The target, RNA polymerase subunit sigma-70 from Bacteroidales: MDENFDFEQIFKAYYTQLYCFAKQMIIDEQECHDIVCEAYEDVWRNISTIRKETVKAYLYACVRNKSINRLRHRNTHRQYLEYCKKMTDPYAHNDELNERLERERLINEAVETMKPPIGDVLRACFIDGKKYAEIAQEMGISLSLVKKYMVKAMANIRENIQKRLKS

The starting antibody Fv: VH: EVQLQESGPGLVKPSETLSLTCTVSGFSLTSYQVSWVRQPPGKGLEWLGVMFVSGSAAYNSVFKSRLTISKDNSKNQVSLKLSSVTAADTAVYYCARSGLFRLVLDYWGQGTLVTVSS VL: DIVLTQSPDSLAVSLGERATINCRASESLYKFDINFLHWFQQKPGQPPKLLIYRASKRASGIPDRFSGSGSRTDFTLTISSLQAEDVAVYYCHQDLPNPQTFGGGTKVEIK

In silico complex, binder last:
């Protein structure tokens, strides 16, 4: 990386992706913000041992583990908790390219089950990495409506997960 | 405009607890971290600890047993408590912020002198 | 803990001349292609003020005469043409791991 490398810009870009990743498991927006912030704090606590090549994976692992811990502490249904563990298993995404392609595949599959514009909001957040305010501006809808669509999208994903666990 | 302001008693008796408050404006404690740094008269700077965005804290191990940092996001305040103080704790105390993505202490308060004396 | 050793402890420089301050870290501060070493200026009765961050980048509003260089364990702050208002104590600072630490300071005076 040359001298023009901006550490802050790279970590800021990861923030949106990590936030959307947390939203796969956690409904509350403030809780997702807190989880992502805690993951960055863990990076800083352990920065001497973290490598540039693995920091993104490290952040995702932190967000995953913190999200699962939050769900466990609130006595979340065991089948849902176990599905979240399997869905976000880092061994299923050892290659960064394969990890991104698999995540996009799962999101596109979920979008197929949703009515527009709910699926469009989900794709914009998880695939395009956009913030809710950006999605609201681009789609010409209020921020609160974007939030409501995300809640519906996540509820639909959870329901589909529950159905798969029964089969 | 970004501002930090330290406040608290200027005189504290030995063995008691030093309590300070950093009041911030121009930024949110939900997006920025605040560190406490002190400077004994005529001496260098000592980093005491940081209040993270999440509400957890990290402490310099030298002070960890006596030091508590907390915050109230709604009041824009970060608090410092240092227990069992001695004359060695006499110093100017500063709060300073750093970003979640940019760690450097870019803005500092004016500092407040705390004297530990009988 | 990472120890930062500054040299010299003090220096006197004629107005308009170059001042050079060194900082050596006990461990490398290089991570993610960045050096986590920063420079602060502290004038009497004032809080520290950020001059240089990430070894070589000037903070907003800092004059061109201030520059930083170095990498890993050896860093230098240079004031190319010392002005009267540059009389201060200069500290290097690292924030790679906690605890964050400061150098012992270098006092710069007009000769």
């Amino acid at each position: 990386m040359d001298e023009n490398f901006d550490f802050e810009q790279i970590f800021k870009a990861y923030y949106t992706q990590l936030y959307c990743f947390a939203k796969q498991m956690i409904i509350d927006e403030q809780e997702c913000h807190d989880i992502v912030c805690e993951a960055y704090e863990d990076v800083w606590r352990n920065i001497s041992t973290i490598r540039k090549e693995t920091v993104k994976a490290y952040l995702y692992a932190c967000v995953r583990n913190k999200s699962i811990n939050r769900l466990r502490h609130r006595n979340t249904h065991r089948q849902y908790l176990e599905y979240c563990k399997k869905m976000t298993d880092p061994y299923a995404h050892n290659d960064e390219l394969n990890e991104r392609l698999e995540r996009e595949r799962l999101i596109n599959e979920a979008v197929e089950t949703m009515k527009p514009p709910i699926g469009d909001v989900l794709r914009a957040c998880f695939i395009d990495g956009k913030k809710y305010a950006e999605i609201a501006q681009e789609m010409g809808i209020s921020l609160s409506l974007v939030k409501k669509y995300m809640v519906k999208a996540m509820a639909n994903i959870r329901e589909n997960i529950q159905k798969r666990l029964k089969s | 405009e970004v501002q930090l302001q330290e406040s608290g008693p200027g005189l504290v008796k030995p063995s008691e607890t030093l309590s300070l408050t950093c009041t911030v404006s121009g930024f949110s404690l939900t997006s920025y971290q605040v560190s406490w740094v002190r400077q004994p008269p005529g001496k260098g700077l000592e980093w005491l600890g940081v209040m993270f965005v999440s509400g957890s804290a990290a402490y310099n191990s030298v002070f960890k047993s006596r030091l508590t940092i907390s915050k109230d996001n709604s009041k824009n305040q970060v608090s410092l408590k240092l227990s069992s103080v001695t004359a060695a704790d006499t110093a100017v105390y500063y709060c300073a912020r750093s970003g979640l993505f940019r760690l450097v202490l870019d803005y500092w308060g004016q500092g407040t002198l705390v004297t530990v004396s009988s | 803990d990472i120890v930062l050793t500054q040299s010299p402890d003090s220096l006197a420089v004629s107005l308009g001349e170059r001042a050079t301050i060194n900082c050596r870290a006990s461990e490398s501060l290089y991570k993610f292609d960045i050096n986590f070493l920063h420079w602060f200026q502290q004038k009497p009765g004032q809080p520290p003020k950020l001059l240089i961050y990430r070894a070589s980048k000037r903070a907003s509003g800092i004059p061109d005469r201030f520059s930083g260089s170095g990498s890993r364990t050896d860093f230098t702050l240079t004031i190319s043409s010392l002005q009267a208002e540059d009389v201060a104590v200069y500290y290097c600072h690292q924030d790679l791991p906690n605890p964050q630490t400061f150098g012992g300071g270098t006092k710069v005076e007009i000769k």

The site is mostly helical. It offers aromatic side chains (F7, F11, Y15, Y40, W44), an acidic stretch (D34, E38, E41) around C37, and a segment running from R45 into a loop at I50 to K52. Antibody residues are marked heavy-chain or light-chain and numbered sequentially along each chain. All the structures here, and all verdicts on whether binding rises, falls or holds, come from computation rather than measurement. Each step starts from the best design so far, the parent.

Q: Heavy-chain L100, in CDR-H3, rests against target C37 and Y40 and makes a backbone hydrogen bond to target W44. Does predicted binding get worse or better with L100A?

A: Far worse, most likely. The variant cannot be placed on the target with confidence. Alanine could still offer the same backbone, so the probable cause is the loss of leucine's nonpolar bulk.

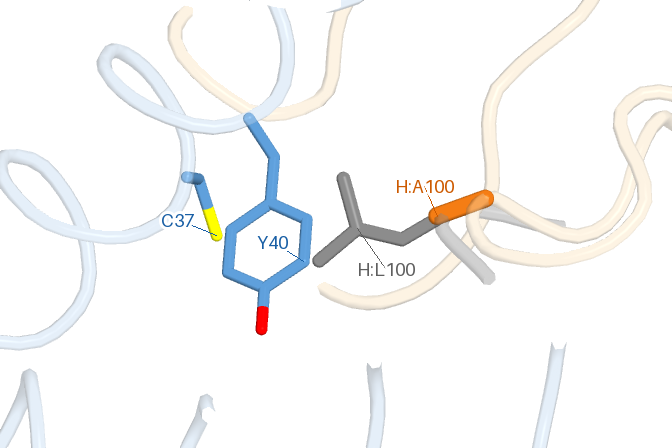
Heavy-chain L100A, laid onto the parent's pose, with the old side chain in gray, the new one in orange, and target C37 and Y40 in blue. In every panel, a dashed line is a polar contact in that particular model; a bond that most other predictions lack is treated as absent in the text.

Q: Heavy-chain V53, in CDR-H2, contacts target C37 and bonds through its backbone to E41. Heavy-chain A57 grazes target R45, and heavy-chain F101 lies among target E8, F11, K12, Y15 and Y40. Suppose V53N/A57Y/F101Y were present. Would this be a poorer binder?

A: Yes, a poorer one is predicted, and the parent stays. No reliable pose emerges, so neither the contacts nor any single substitution can be blamed.

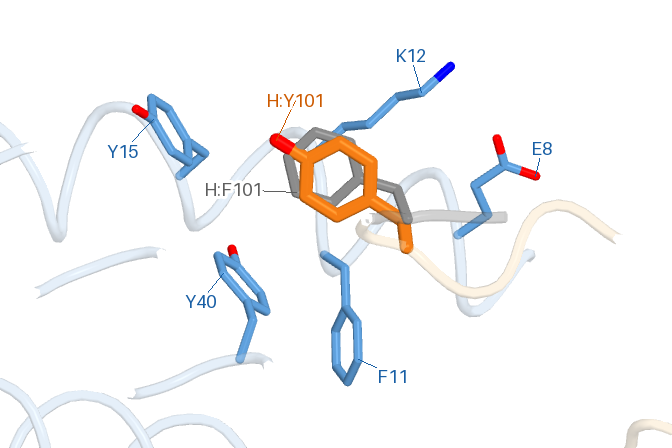
Heavy-chain F101Y with target E8, F11, K12, Y15 and Y40.

Q: Heavy-chain A58, in CDR-H2, has no consistent contact with the target. Is it true that A58L would leave binding unaffected?

A: No, binding is predicted to rise, and A58L joins the parent. The leucine only brushes target R45, while heavy-chain T30 loses its backbone hydrogen bond to target H33. A longer side chain may begin to cover the arginine's aliphatic stem, but the contacts explain little of the gain.

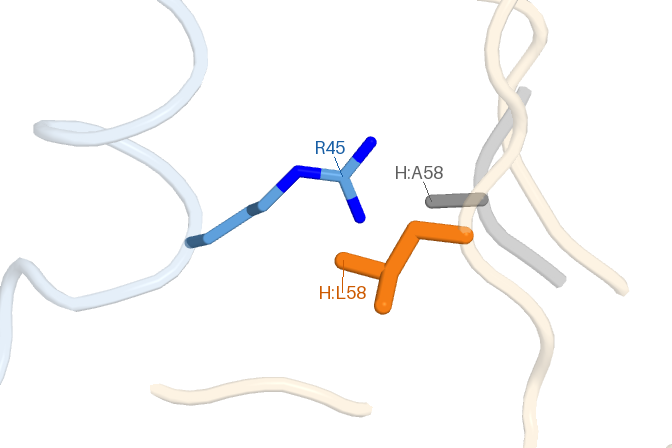
Heavy-chain A58L with target R45.

Q: Heavy-chain T30, in CDR-H1, now lightly touches target H33, as heavy-chain L58 does target R45. Heavy-chain S98, in CDR-H3, has no regular partner. Does T30S/L58S/S98G favour or disfavour binding?

A: It disfavours predicted binding and is dropped. Heavy-chain S30 recovers the backbone bond to target H33 and light-chain F36 meets target W44, but heavy-chain S58 loses touch with the target and light-chain R54 loses its salt bridge to target D6. Removing the helpful leucine plausibly contributes.

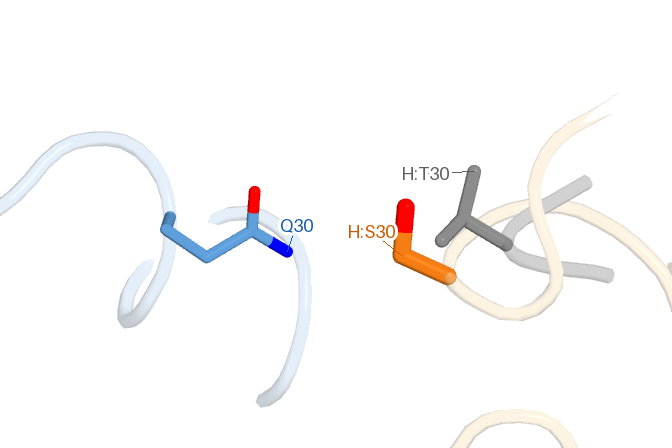
Heavy-chain T30S with target Q30.

Q: Light-chain K31, in CDR-L1, hydrogen-bonds to the backbone of target I47, S48 and I50. Light-chain L96, in CDR-L3, leans on target I47. Compared with the parent, has K31L/L96I improved binding?

A: No, predicted binding is on a par, so the parent stands. Light-chain L31 gives up the hydrogen bonds but still lies against target I47 and S48, which light-chain I96 only skims. Light-chain F32 gains target V55, and light-chain R54 loses its salt bridges. The lysine's bonds may be worth little more than the bonds to water they replace.

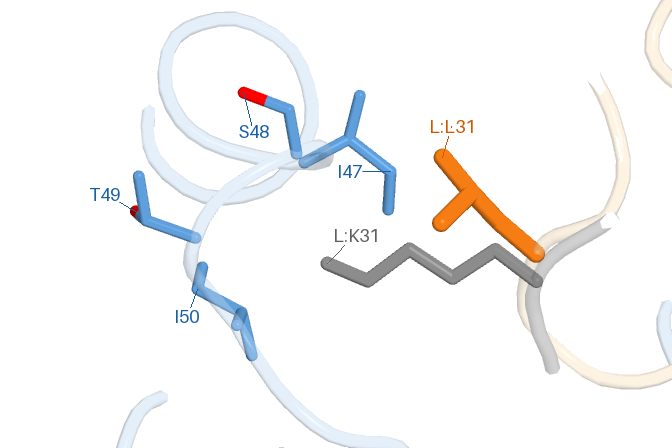
Light-chain K31L with target I47, S48, T49 and I50.

Q: Heavy-chain S54, in CDR-H2, sits against target E38 and hydrogen-bonds to E41 through both backbone and side chain. Heavy-chain A57 grazes target R45, and light-chain I34 contacts target F7. Is heavy-chain S54Y/A57S with light-chain I34L an upgrade or a downgrade?

A: A large predicted downgrade, with no trustworthy pose. Tyrosine may be too big for the serine's place, although the other substitutions could share the blame.

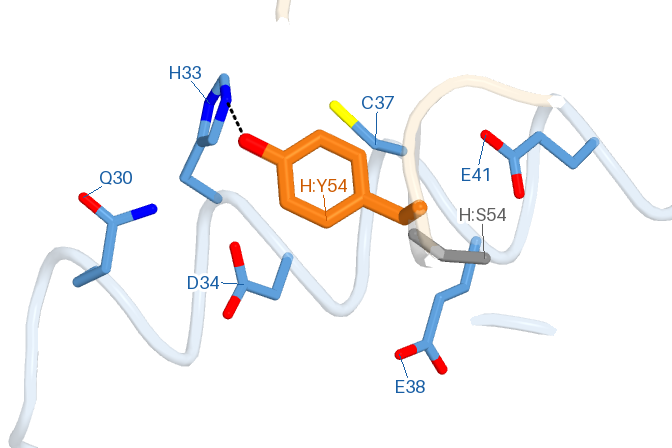
Heavy-chain S54Y with target residues including D34, C37, E38 and E41.

Q: In this parent, heavy-chain L100 contacts target Y40 and makes its backbone bond to W44. Does binding get worse or better with L100M?

A: Most likely neither, by the prediction, and leucine stays. Methionine keeps the backbone bond and settles against target Y15 and C37 instead of Y40. Set beside alanine, this suggests that the position needs a sizeable nonpolar side chain, with some freedom of shape.

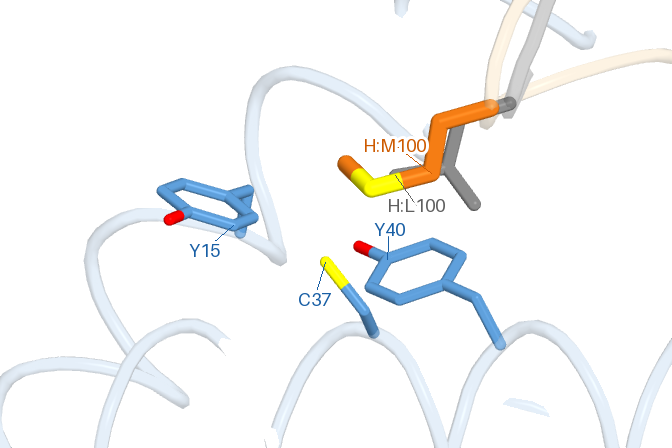
Heavy-chain L100M with target Y15, C37 and Y40.

Q: Heavy-chain V53 and S54 touch target C37 and E38 respectively, and both hydrogen-bond to target E41. Suppose V53W/S54L were present. Would the antibody become a poorer binder?

A: Yes, it is predicted to be much poorer, and its placement is uncertain. Both substitutions add bulk, and leucine has no hydroxyl to offer target E41. Either change could unseat the loop.

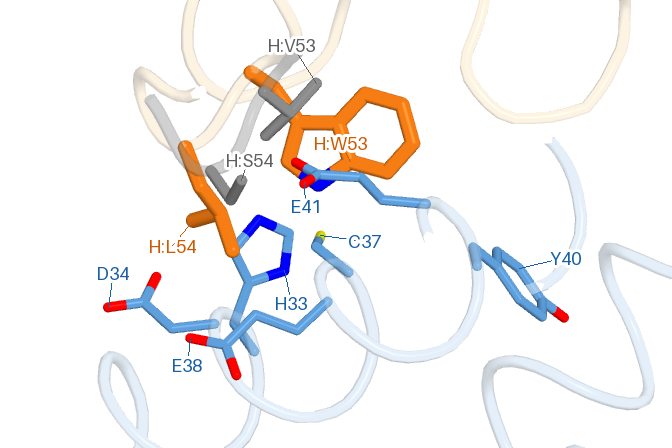
Heavy-chain V53W/S54L with target H33, D34, C37, E38, Y40 and E41.

Q: Light-chain K31 bonds to the target backbone at I47, S48 and I50, and light-chain K57, in CDR-L2, forms a salt bridge with target D6. Is it true that K31R/K57T would leave binding unaffected?

A: Yes, computed binding is essentially unaffected, and neither is kept. The arginine retains the bonds to target S48 and I50, while the threonine finds no lasting partner. Light-chain R54 also loses a salt bridge to target E8, so these charge pairs seem to contribute little.

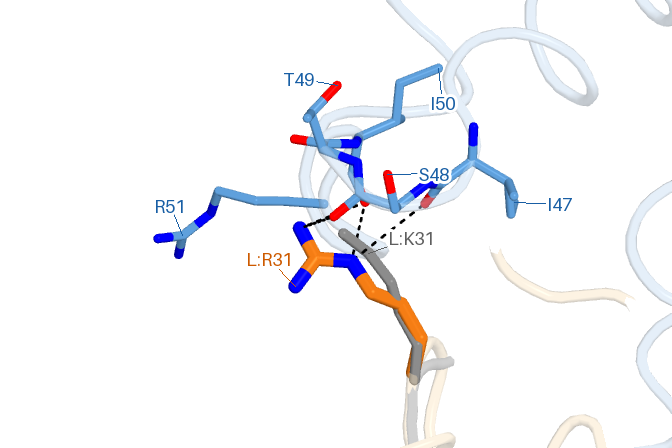
Light-chain K31R with target I47, S48, T49, I50 and R51.

Q: Heavy-chain F101, in CDR-H3, nestles against target F11, K12, Y15 and Y40. Does F101W favour or disfavour binding?

A: It is predicted to do neither, and phenylalanine remains. Tryptophan contacts target E8, F11 and K12 but gives up Y15 and Y40. Gains elsewhere, such as light-chain F36 against target W44, may even out the exchange.

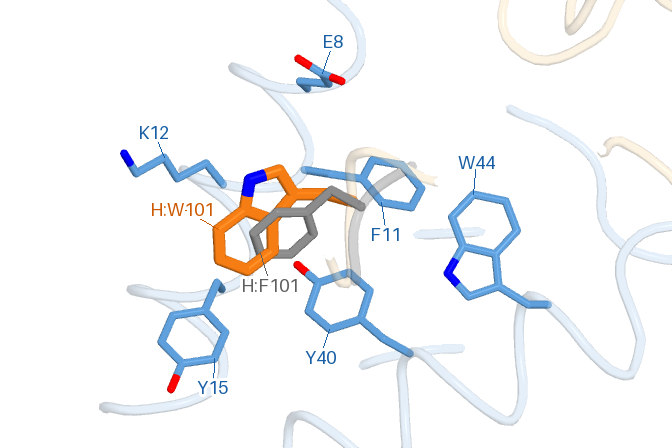
Heavy-chain F101W with target E8, F11, K12, Y15, Y40 and W44.

Q: Light-chain K57 still pairs with target D6. Compared with the parent, does K57T alone improve binding?

A: No, modelled binding is level, and the parent is unchanged. The threonine hydrogen-bonds to target D2, while both light-chain K57 and R54 lose their bridges to target D6. Heavy-chain A57 and L58 engage target R45 more closely. The bridges again look dispensable, perhaps because water competes well for these charges.

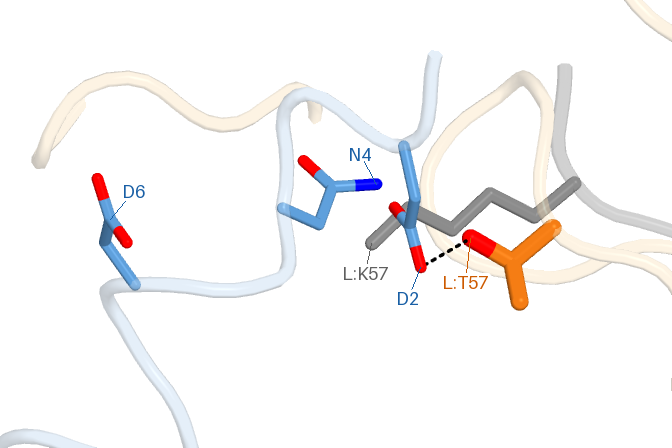
Light-chain K57T with target D2, N4 and D6.

Q: Heavy-chain S54 touches target E38 and holds E41 by backbone and hydroxyl. For binding, is S54N an upgrade or a downgrade?

A: A steep predicted downgrade. Asparagine keeps the contact with target E38 and the backbone bond to E41, but the side-chain bond disappears. New bonds from heavy-chain T30 and S31 to target H33 do not compensate. This lone substitution suggests that serine's small size and well-placed hydroxyl matter, and that polarity alone is not enough.

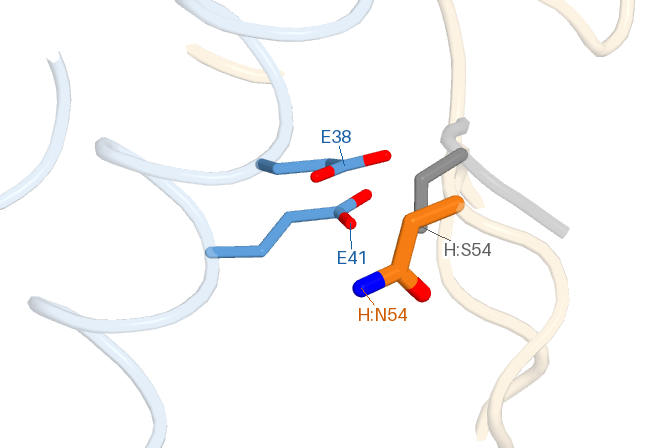
Heavy-chain S54N with target E38 and E41.

Q: Heavy-chain V53 contacts target C37 and E41, heavy-chain L103 in CDR-H3 lies on target W44, and light-chain I34 in CDR-L1 lies on target F7. Does binding get worse or better with heavy-chain V53R/L103P plus light-chain I34V?

A: Better, the prediction says, and all three carry forward. The arginine keeps the old contacts and adds a salt bridge to target D34. The proline stays on target W44, the new valine only just reaches F7, and heavy-chain L58 settles onto target R45. A positive charge suits this acidic stretch and proline may stiffen CDR-H3, but neither is tested alone.

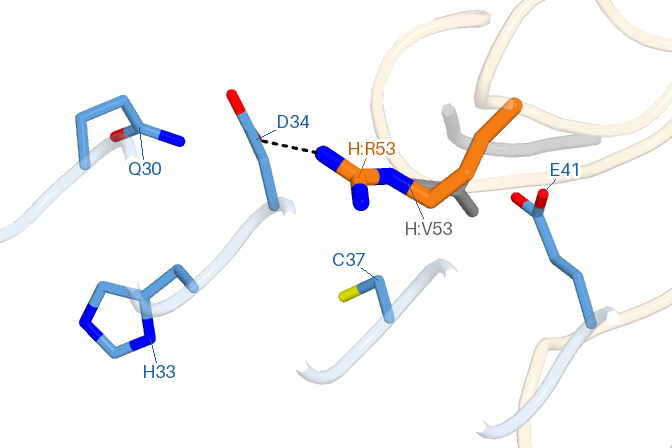
Heavy-chain V53R with target Q30, H33, D34, C37 and E41.

Q: Heavy-chain Q33, in CDR-H1, makes no persistent contact, and light-chain P97, in CDR-L3, brushes target S48. Suppose heavy-chain Q33F and light-chain P97Y were present. Would this be a poorer binder?

A: No, a better one is predicted, and both enter the parent. The phenylalanine lies against target E41 and W44, and the tyrosine against S48. The rings probably fill space that was left open, though their separate shares are unknown.

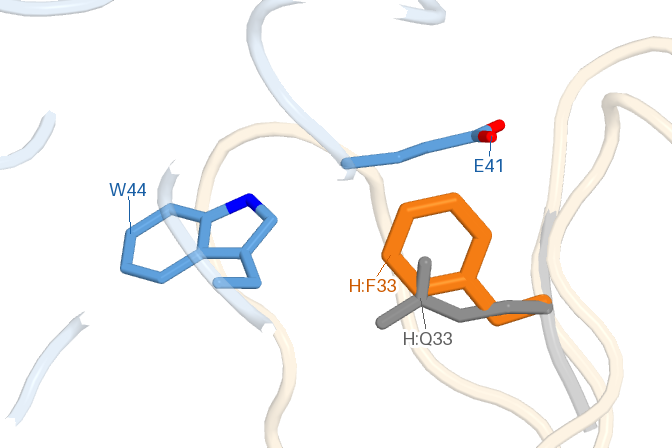
Heavy-chain Q33F with target E41 and W44.

Q: Heavy-chain F101 still sits among target F11, K12, Y15 and Y40. Is it true that F101N would leave binding unaffected?

A: No, binding is expected to drop, so the ring stays. Asparagine makes only glancing contact with target E8 and K12. Since tryptophan is tolerated, this largely aromatic patch appears to need a broad nonpolar face.

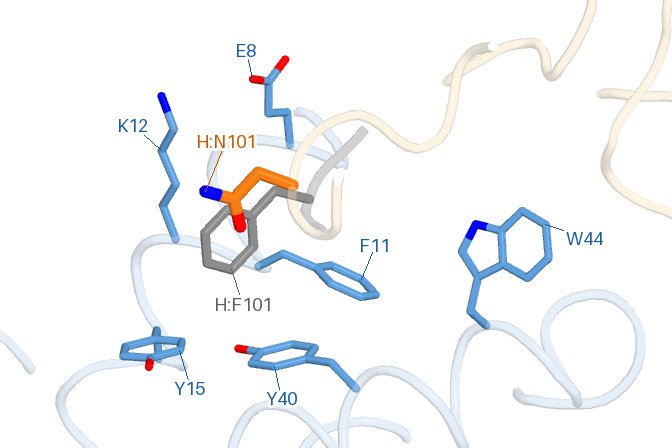
Heavy-chain F101N with target E8, F11, K12, Y15, Y40 and W44.

Q: Heavy-chain R53 pairs with target D34, touches C37 and bonds through its backbone to E41. Heavy-chain S54 engages target E38 and E41, and heavy-chain R102 rests on target E8. Does R53P/S54T/R102V favour or disfavour binding?

A: It strongly disfavours predicted binding and is not kept. The threonine preserves the serine's hydrogen bonds, and the valine still meets target E8. Proline, lacking both a charge and a backbone NH, touches target C37 and E41 but loses the salt bridge and the backbone bond. Heavy-chain F33 also slips off target E41. These losses are a plausible cause, though threonine's extra methyl or valine's lack of charge may matter too.

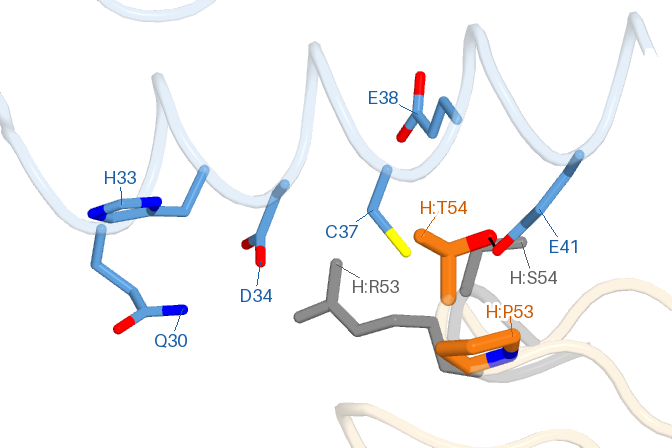
Heavy-chain R53P/S54T with target residues including D34, C37, E38 and E41.

The best design carries heavy-chain Q33F/V53R/A58L/L103P and light-chain I34V/P97Y. It is predicted to bind far better than the start, with moderate confidence in the modelled interface.

Its sequence: VH: EVQLQESGPGLVKPSETLSLTCTVSGFSLTSYFVSWVRQPPGKGLEWLGVMFRSGSALYNSVFKSRLTISKDNSKNQVSLKLSSVTAADTAVYYCARSGLFRPVLDYWGQGTLVTVSS VL: DIVLTQSPDSLAVSLGERATINCRASESLYKFDVNFLHWFQQKPGQPPKLLIYRASKRASGIPDRFSGSGSRTDFTLTISSLQAEDVAVYYCHQDLYNPQTFGGGTKVEIK

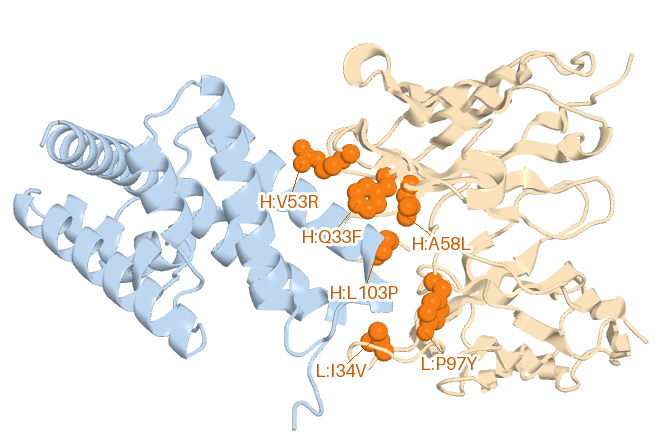
The final complex, with the target in pale blue, the antibody in pale orange and the side chains that differ from the start as orange spheres.

What does this target want from a binder? Along its acidic stretch, the predictions favour serine at heavy-chain 54 and backbone hydrogen bonds from heavy-chain 53 and 54 to target E41. Over its aromatic surface, they favour leucine or methionine at heavy-chain 100 and phenylalanine or tryptophan at heavy-chain 101. Leucine at heavy-chain 58, beside target R45, helps on its own. Heavy-chain R53 and P103 with light-chain V34 are favoured as a group, as are the rings at heavy-chain 33 and light-chain 97.

Light-chain F32 covers target F7 and the loop around I50, and light-chain D33 pairs with target K52, though neither is varied. The lysines at light-chain 31 and 57 appear replaceable. The predictions argue against alanine at heavy-chain 100, asparagine at heavy-chain 101 or 54, and combinations that put larger side chains at heavy-chain 54 or proline at heavy-chain 53.